Biochemist: Which surface of the target, the cytochrome c biogenesis protein ResB, does this minibinder cover?

Structural biologist: Mostly a face of beta strands, along with neighboring loops. The structures and binding effects we discuss are all computed, and none is measured.

Biochemist: The target sequence is MPESHDFFVATDPETARAQVRTALTNEGYTVDDGEQGALRATRGSMGLTLLIGGMANDRTFHTRLDVQIMVAPDGRTVARLLRGSGKSALKGGALGISRGNRAFEQAANAIHATFTQAGVLTDSFAS

The starting binder is MKLLSKPDKALYRALIRKAYRKSGKSLSPETQRWYLFQVIMEYNRKNKVKFSPEQVAELKRLVDEYVERQAAAQ

Structure prediction before any mutation:
């Protein structure tokens, strides 16, 4: 499974950050600002995830994501989606790992679609 | 002053090759060097690997050498 998704976009860092925030908000995440223009997105309930574990559905399962905003040498903005550190996947066993992977890929797909619809996506990579 | 071990060099060369195959032909060589270096530094962060500045410079050289070799082969 990919540990990161990188989106190269032909727009400024502030616009890219706003577009990522919109994409993640539409996926049900609460998006907070981090240091140096980063974003931290959380969704679901830690309480319910710890209480019912693998019986939580995808949107109730506690998930954390981080997004870094960088500028490449060629002047493009790069948004890097990363898995946030969280204990919920570990508590859910195999089902928790699977739900975390699915949530991460769903977020990546939403960001990809948002940048594509805005006409700014130039490259995207998973690594 | 410590340099990267032979197993570390092998590991990072493999990581660089894998990341290049996923992304390398769509980026200019300068951007490839930057991007591949960002990929291996994120690997280090995730795995809590800490290298000296000299070892990090050696990692940068591994990336540069790989990209130069690929550019020369085109």
């Amino acid at each position: 499974m990919p540990e990161s998704h990188d989106f190269f976009v032909a727009t400024d860092p502030e616009t890219a950050r706003a577009q990522v925030r919109t994409a993640l908000t539409n996926e049900g995440y609460t998006v907070d600002d981090g240091e140096q223009g980063a974003l931290r997105a959380t969704r679901g309930s830690m309480g319910l995830t710890l209480l019912i574990g693998g019986m939580a559905n995808d949107r109730t399962f506690h998930t954390r994501l981080d997004v870094q905003i960088m500028v490449a040498p060629d002047g493009r903005t790069v948004a890097r989606l990363l898995r946030g550190s969280g204990k919920s996947a570990l508590k859910g066993g195999a089902l928790g790992i699977s739900r975390g992977n699915r949530a991460f890929e769903q977020a990546a797909n939403a960001i990809h679609a948002t940048f594509t619809q805005a006409g700014v996506l130039t490259d995207s990579f998973a690594s | 002053m410590k340099l990267l071990s032979k197993p570390d060099k092998a590991l990072y060369r493999a990581l660089i090759r894998k990341a290049y195959r996923k992304s390398g032909k769509s980026l200019s060589p300068e951007t490839q060097r930057w991007y591949l270096f960002q990929v291996i530094m994120e690997y280090n962060r995730k795995n809590k690997v800490k290298f000296s500045p000299e070892q990090v410079a050696e990692l940068k050289r591994l990336v540069d050498e790989y990209v130069e070799r690929q550019a020369a082969a085109q």

I'm curious about W34F, in the binder's second helix, where the tryptophan rests against the target's F8, M70, A72, P73 and V78. Does it leave the target bound more firmly than the starting design does?

Structural biologist: No, far less firmly in the prediction, with no reliable placement of the binder. Phenylalanine is aromatic too, but probably too small to cover this broad nonpolar patch.

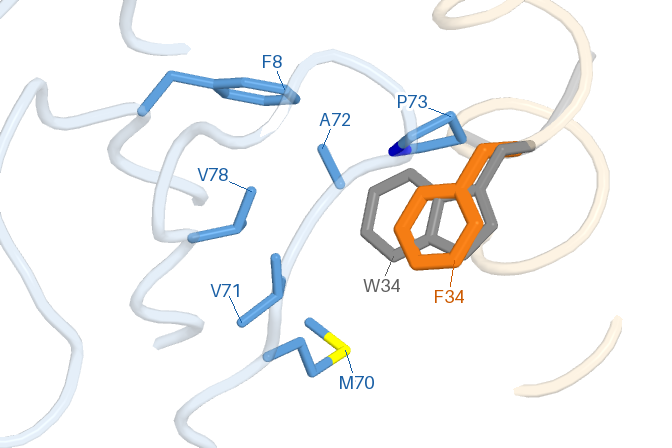
W34F is overlaid on the earlier pose near the target's F8, M70, P73 and V78, with the old side chain gray, the new one orange and target residues blue. These views use one predicted model apiece and draw its polar contacts as dashes; the text goes by what most predictions agree on, which may be fewer bonds.

Biochemist: The binder's loop residue L27 lies against the target's F8 and F125. Would swapping the running best, still the starting design, for L27P improve our hit?

Structural biologist: No, a large predicted setback, and the docking becomes uncertain. Proline likely loses leucine's reach toward those rings, and it also restricts the loop's backbone.

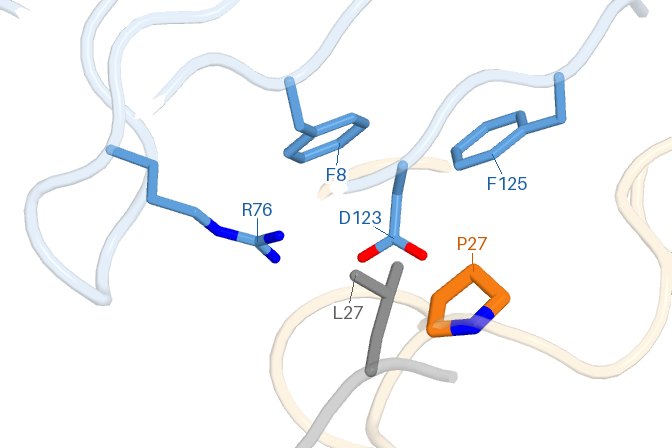
L27P is shown with the target's F8, R76, D123 and F125.

Biochemist: Judge T31V with W34M, both in the second helix. T31 hydrogen-bonds to the target's D74, and W34 covers that nonpolar patch. Does binding drop?

Structural biologist: Yes, predicted binding drops steeply, with no dependable pose. Valine lacks threonine's hydroxyl and methionine lacks the broad ring, so either mutation, or both, could be responsible.

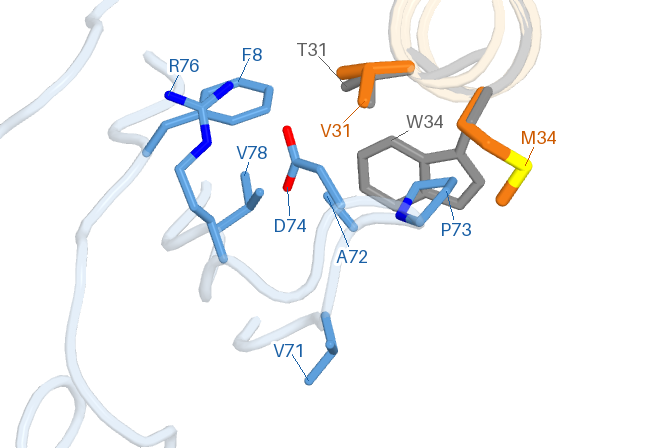
T31V and W34M are overlaid on the earlier pose near the target's F8, P73, D74 and V78.

Biochemist: On the same helix, Y35 hydrogen-bonds to the target's D6 and presses against D6, F8 and F125. Does Y35H hold the target more firmly?

Structural biologist: No, much less firmly, according to a model that cannot settle where the binder sits. Histidine is shorter and more polar, so it probably cannot span both the aspartate and the aromatic rings.

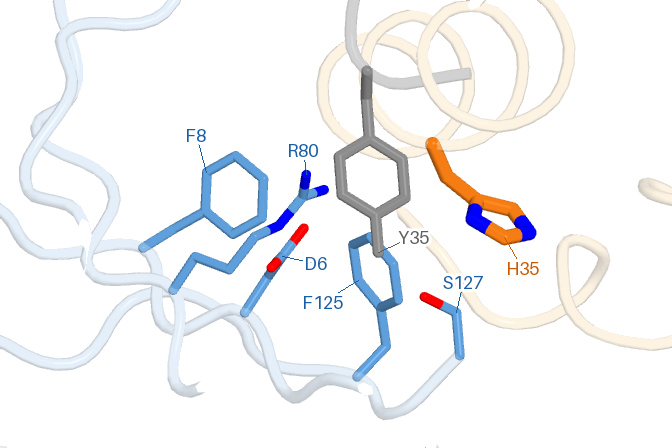
Y35H is shown with the target's D6, F8, R80, F125 and S127.

Biochemist: Would T31D, replacing the binder's hydrogen-bond partner for the target's D74, be an improvement?

Structural biologist: No, it's a major computed setback, without a trustworthy pose. A plausible reason is that it replaces a hydrogen-bond donor with a negative charge beside another negative charge.

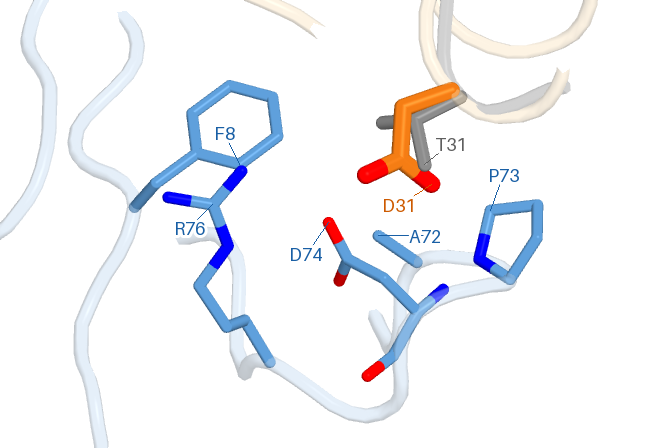
T31D is overlaid on the earlier pose near the target's P73, D74 and R76.

Biochemist: Judge K25S with Q38N. The binder's K25, in the loop, has no lasting target contact, while Q38, in the second helix, only grazes the target's M70 and R80. Does binding fall?

Structural biologist: No, it climbs in the prediction, making this the running best. S25 also makes no lasting contact, N38 hydrogen-bonds to R80, and the binder's W34 loses contact with F8. The shorter amide may meet the arginine better, but the mutations come together, so neither can take the credit.

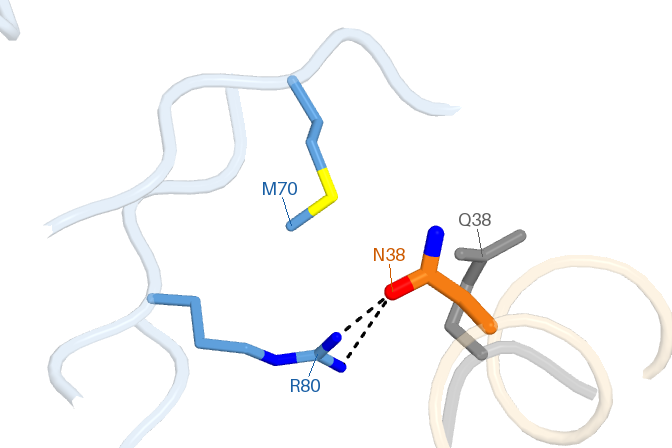
Q38N is shown with the target's M70 and R80.

Biochemist: Further along that helix, E42 now hydrogen-bonds to the target's Q68 and leans on L82. I wonder whether E42V gives a firmer grip than the running best.

Structural biologist: Yes, the modelled grip is firmer, so V42 is carried forward. It nestles against the target's R80 and L82, and the binder's V39 and K46 gain packing with S127 and E3, respectively. Meanwhile Y35 loses its D6 hydrogen bond and F8 contact, and N38 loses its R80 hydrogen bond. I infer that a compact nonpolar group suits the leucine and the arginine's hydrocarbon stem.

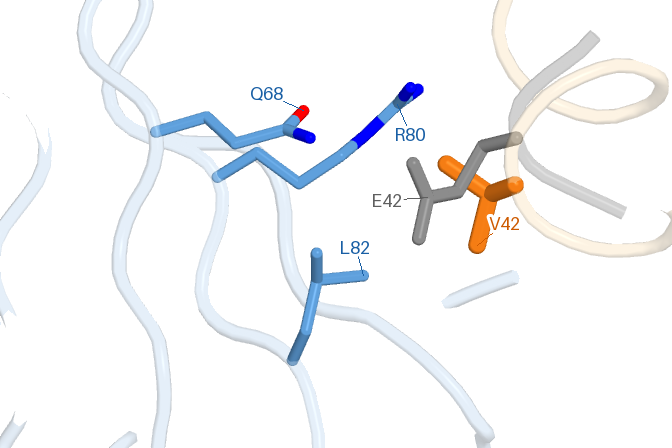
E42V is shown with the target's Q68, R80 and L82.

Biochemist: V39, on that same helix, touches the target's last residue, S127. Would V39K improve our hit?

Structural biologist: No, the prediction is a severe setback. The lysine hydrogen-bonds to the target's S4 and S127 and forms a salt bridge with D6, but it also sits near the positive R80, and the binder's Y35 trades its S127 hydrogen bond for one to D6. Repulsion and the cost of stripping water from a charge may outweigh the new bonds.

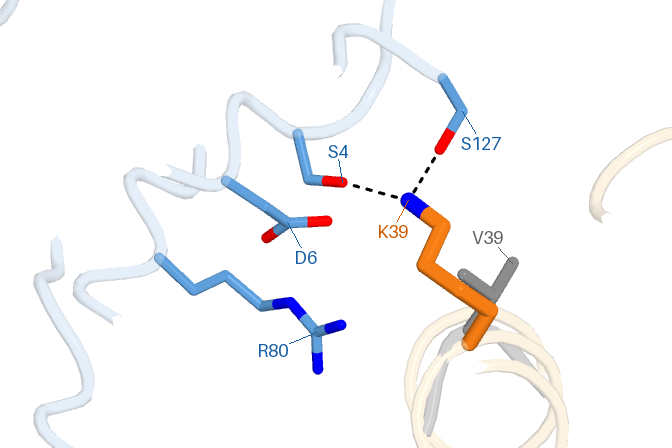
V39K is shown with the target's S4, D6, R80 and S127.

Biochemist: Judge V39Y with V42D, replacing the binder's valines against S127 and against R80 and L82. Does binding drop?

Structural biologist: Yes, sharply, as computed. Y39 still touches S127 and D42 forms a salt bridge with R80, but the L82 contact disappears. The binder's Y35 also leaves F125, and K46 loses its packing against E3. Lost nonpolar contact at 42 or extra bulk at 39 could explain it; this pair cannot tell us which.

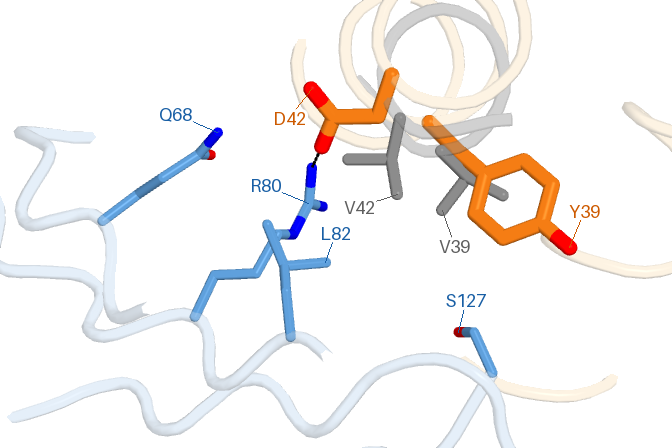
V39Y and V42D are shown with the target's Q68, R80, L82 and S127.

Biochemist: N44, in the binder's second helix, has no persistent contact with the target. Does N44A leave the target more firmly bound?

Structural biologist: Yes, more firmly by prediction, and it becomes the running best. A44 makes no persistent contact either. Elsewhere, the binder's K22 gains a hydrogen bond to the backbone of A126, while T31 gains packing against D74 and a hydrogen bond to its backbone. Alanine favors helices more than asparagine does, so it may steady the binder, though that is an inference.

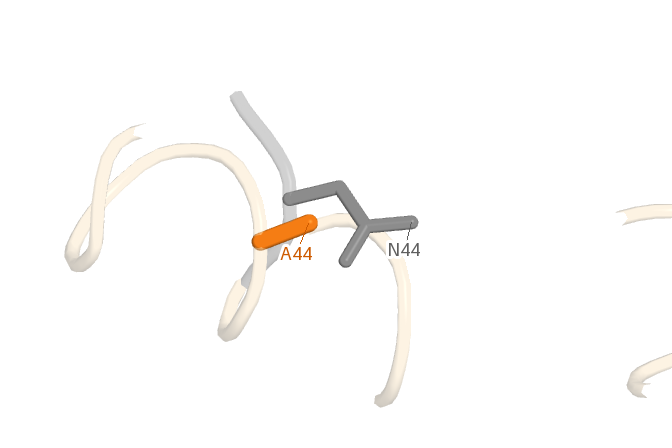
N44A is shown, with no target residue close enough to be drawn.

Biochemist: So the binder's T31 now fits against the target's D74 and hydrogen-bonds to both its side chain and backbone. Would switching to T31M be an improvement?

Structural biologist: No, a large expected setback, with no convincing placement. Methionine is longer and has no hydroxyl. Together with the valine and aspartate candidates, this suggests the spot needs a small hydrogen-bond donor.

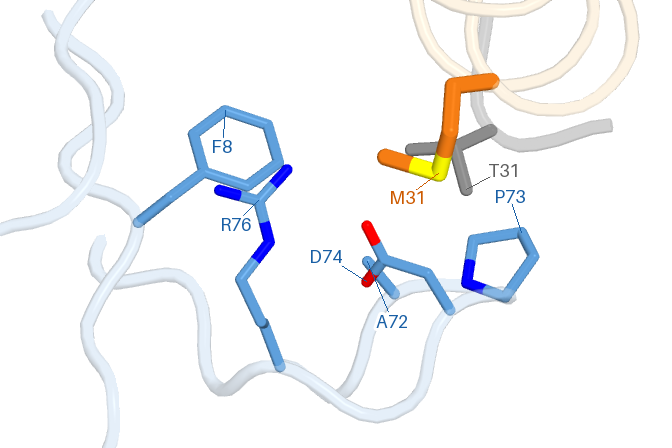
T31M is shown with the target's P73, D74 and R76.

Biochemist: Judge K22F, in the binder's first helix, where the lysine hydrogen-bonds to the backbone of the target's A126. Does binding weaken?

Structural biologist: Yes, predicted binding drops. The ring only brushes the target's F125 and A126, apparently too little to repay the lost hydrogen bond.

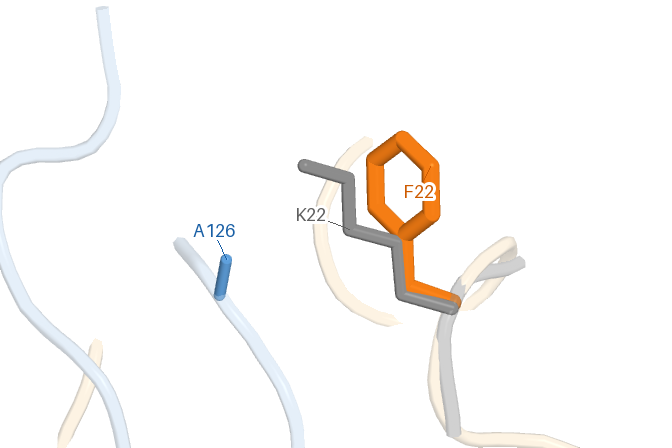
K22F is shown with the target's A126.

Biochemist: The binder's loop residue S26 makes only glancing contact with the target's D123 and F125. I'm curious whether S26W binds more firmly than the running best.

Structural biologist: No, far less firmly in the model, and the pose is unresolved. Tryptophan may crowd the interface or distort the loop, but there are no reliable contacts to explain the result.

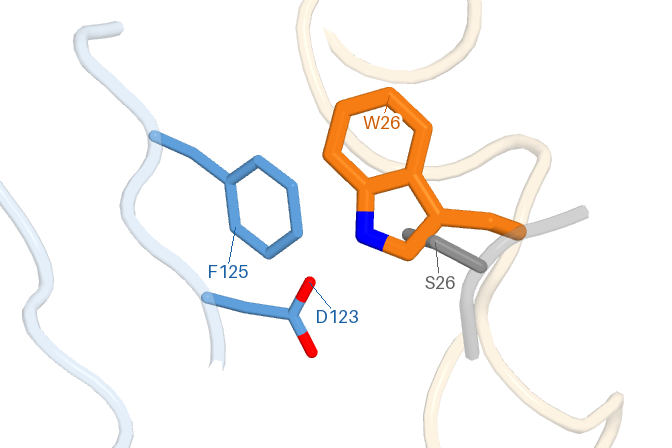
S26W is overlaid on the earlier pose near the target's D123 and F125.

Biochemist: In the second helix, E30 rests on the target's P73, while K46 lies against E3 and forms a salt bridge with it. Would E30G with K46R improve our hit?

Structural biologist: No, it's a heavy predicted setback, with the binder's position left in doubt. Glycine removes the side chain touching P73 and can loosen a helix, while arginine keeps the charge but changes its shape. I suspect the glycine, though neither mutation is isolated.

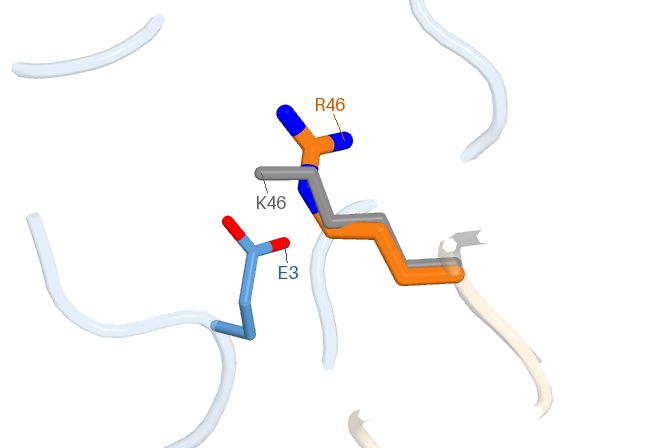
K46R is shown with the target's E3.

Biochemist: Judge K22Y, again replacing the binder lysine that bonds to the A126 backbone. Does binding drop?

Structural biologist: Yes, the computed binding drops. Tyrosine just skims F125 and A126, while the binder's T31 gains contact with F8 and V42 loses contact with E3. The hydroxyl doesn't restore the backbone bond, so both aromatic candidates suggest that lysine's flexible reach matters.

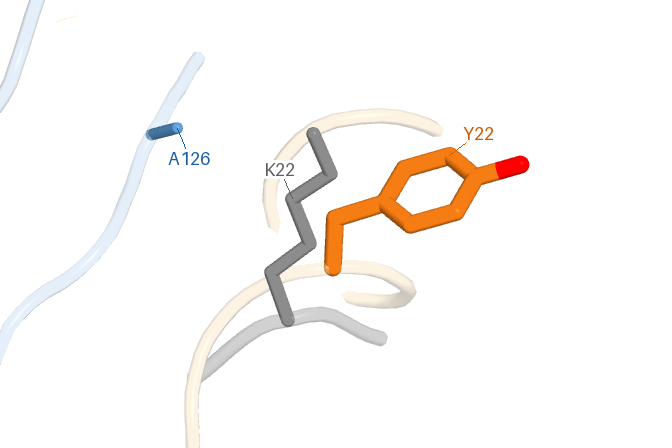
K22Y is shown with the target's A126.

Biochemist: The binder's N38 now lies against the target's R80. Does N38A leave the target bound more firmly?

Structural biologist: No, about as firmly in the prediction, so the running best keeps N38. Alanine hardly reaches R80, and the binder's V42 loses its contact there too. The asparagine side chain seems to contribute little in this design.

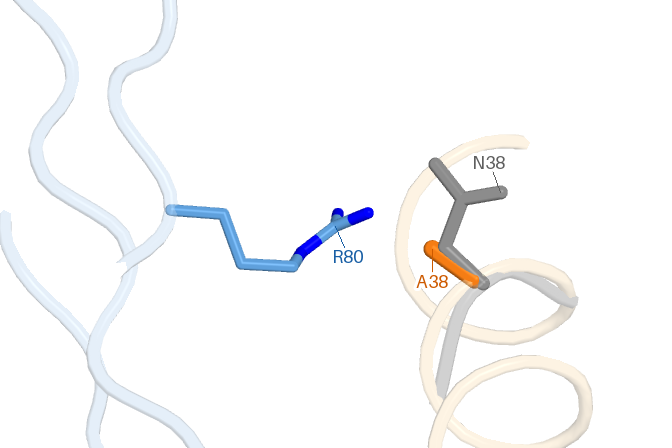
N38A is shown with the target's R80.

Biochemist: Which design is best overall?

Structural biologist: The one carrying K25S, Q38N, E42V and N44A. It is predicted to bind far better than the start, with a confidently modelled interface. Its sequence is MKLLSKPDKALYRALIRKAYRKSGSSLSPETQRWYLFNVIMVYARKNKVKFSPEQVAELKRLVDEYVERQAAAQ

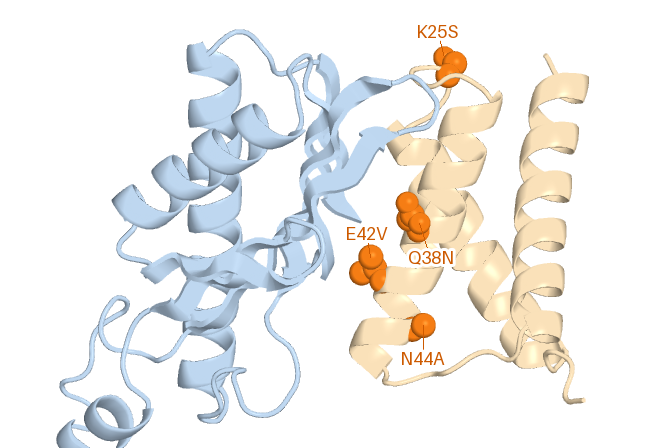
The final complex is shown with the target pale blue, the binder pale orange and the side chains that differ from the start as orange spheres.

Biochemist: What does this target want from a binder?

Structural biologist: The predictions favor a nonpolar core: tryptophan at binder position 34 over the target's M70, A72, P73, V78 and F8, leucine at 27 against F8 and F125, and tyrosine at 35 reaching D6, F125 and S127. Around it, they favor threonine at 31 bonding to D74, lysine at 22 reaching the A126 backbone, and compact valines at 39 by S127 and 42 by L82. Alanine is favored at 44, away from the target, and tolerated at 38.

The best model also has the binder's S23 against F125, E30 against P73, and salt bridges from R45 to D66 and K46 to E3, though no candidate tests those individually.

The predictions argue against smaller rings at 34 or 35, proline at 27, losing the hydroxyl at 31, aromatic rings at 22, great bulk at 26, and lysine at 39 near the target's R80. Be wary of acidic side chains at 42, too. On this surface, a new salt bridge is no guarantee of better predicted binding.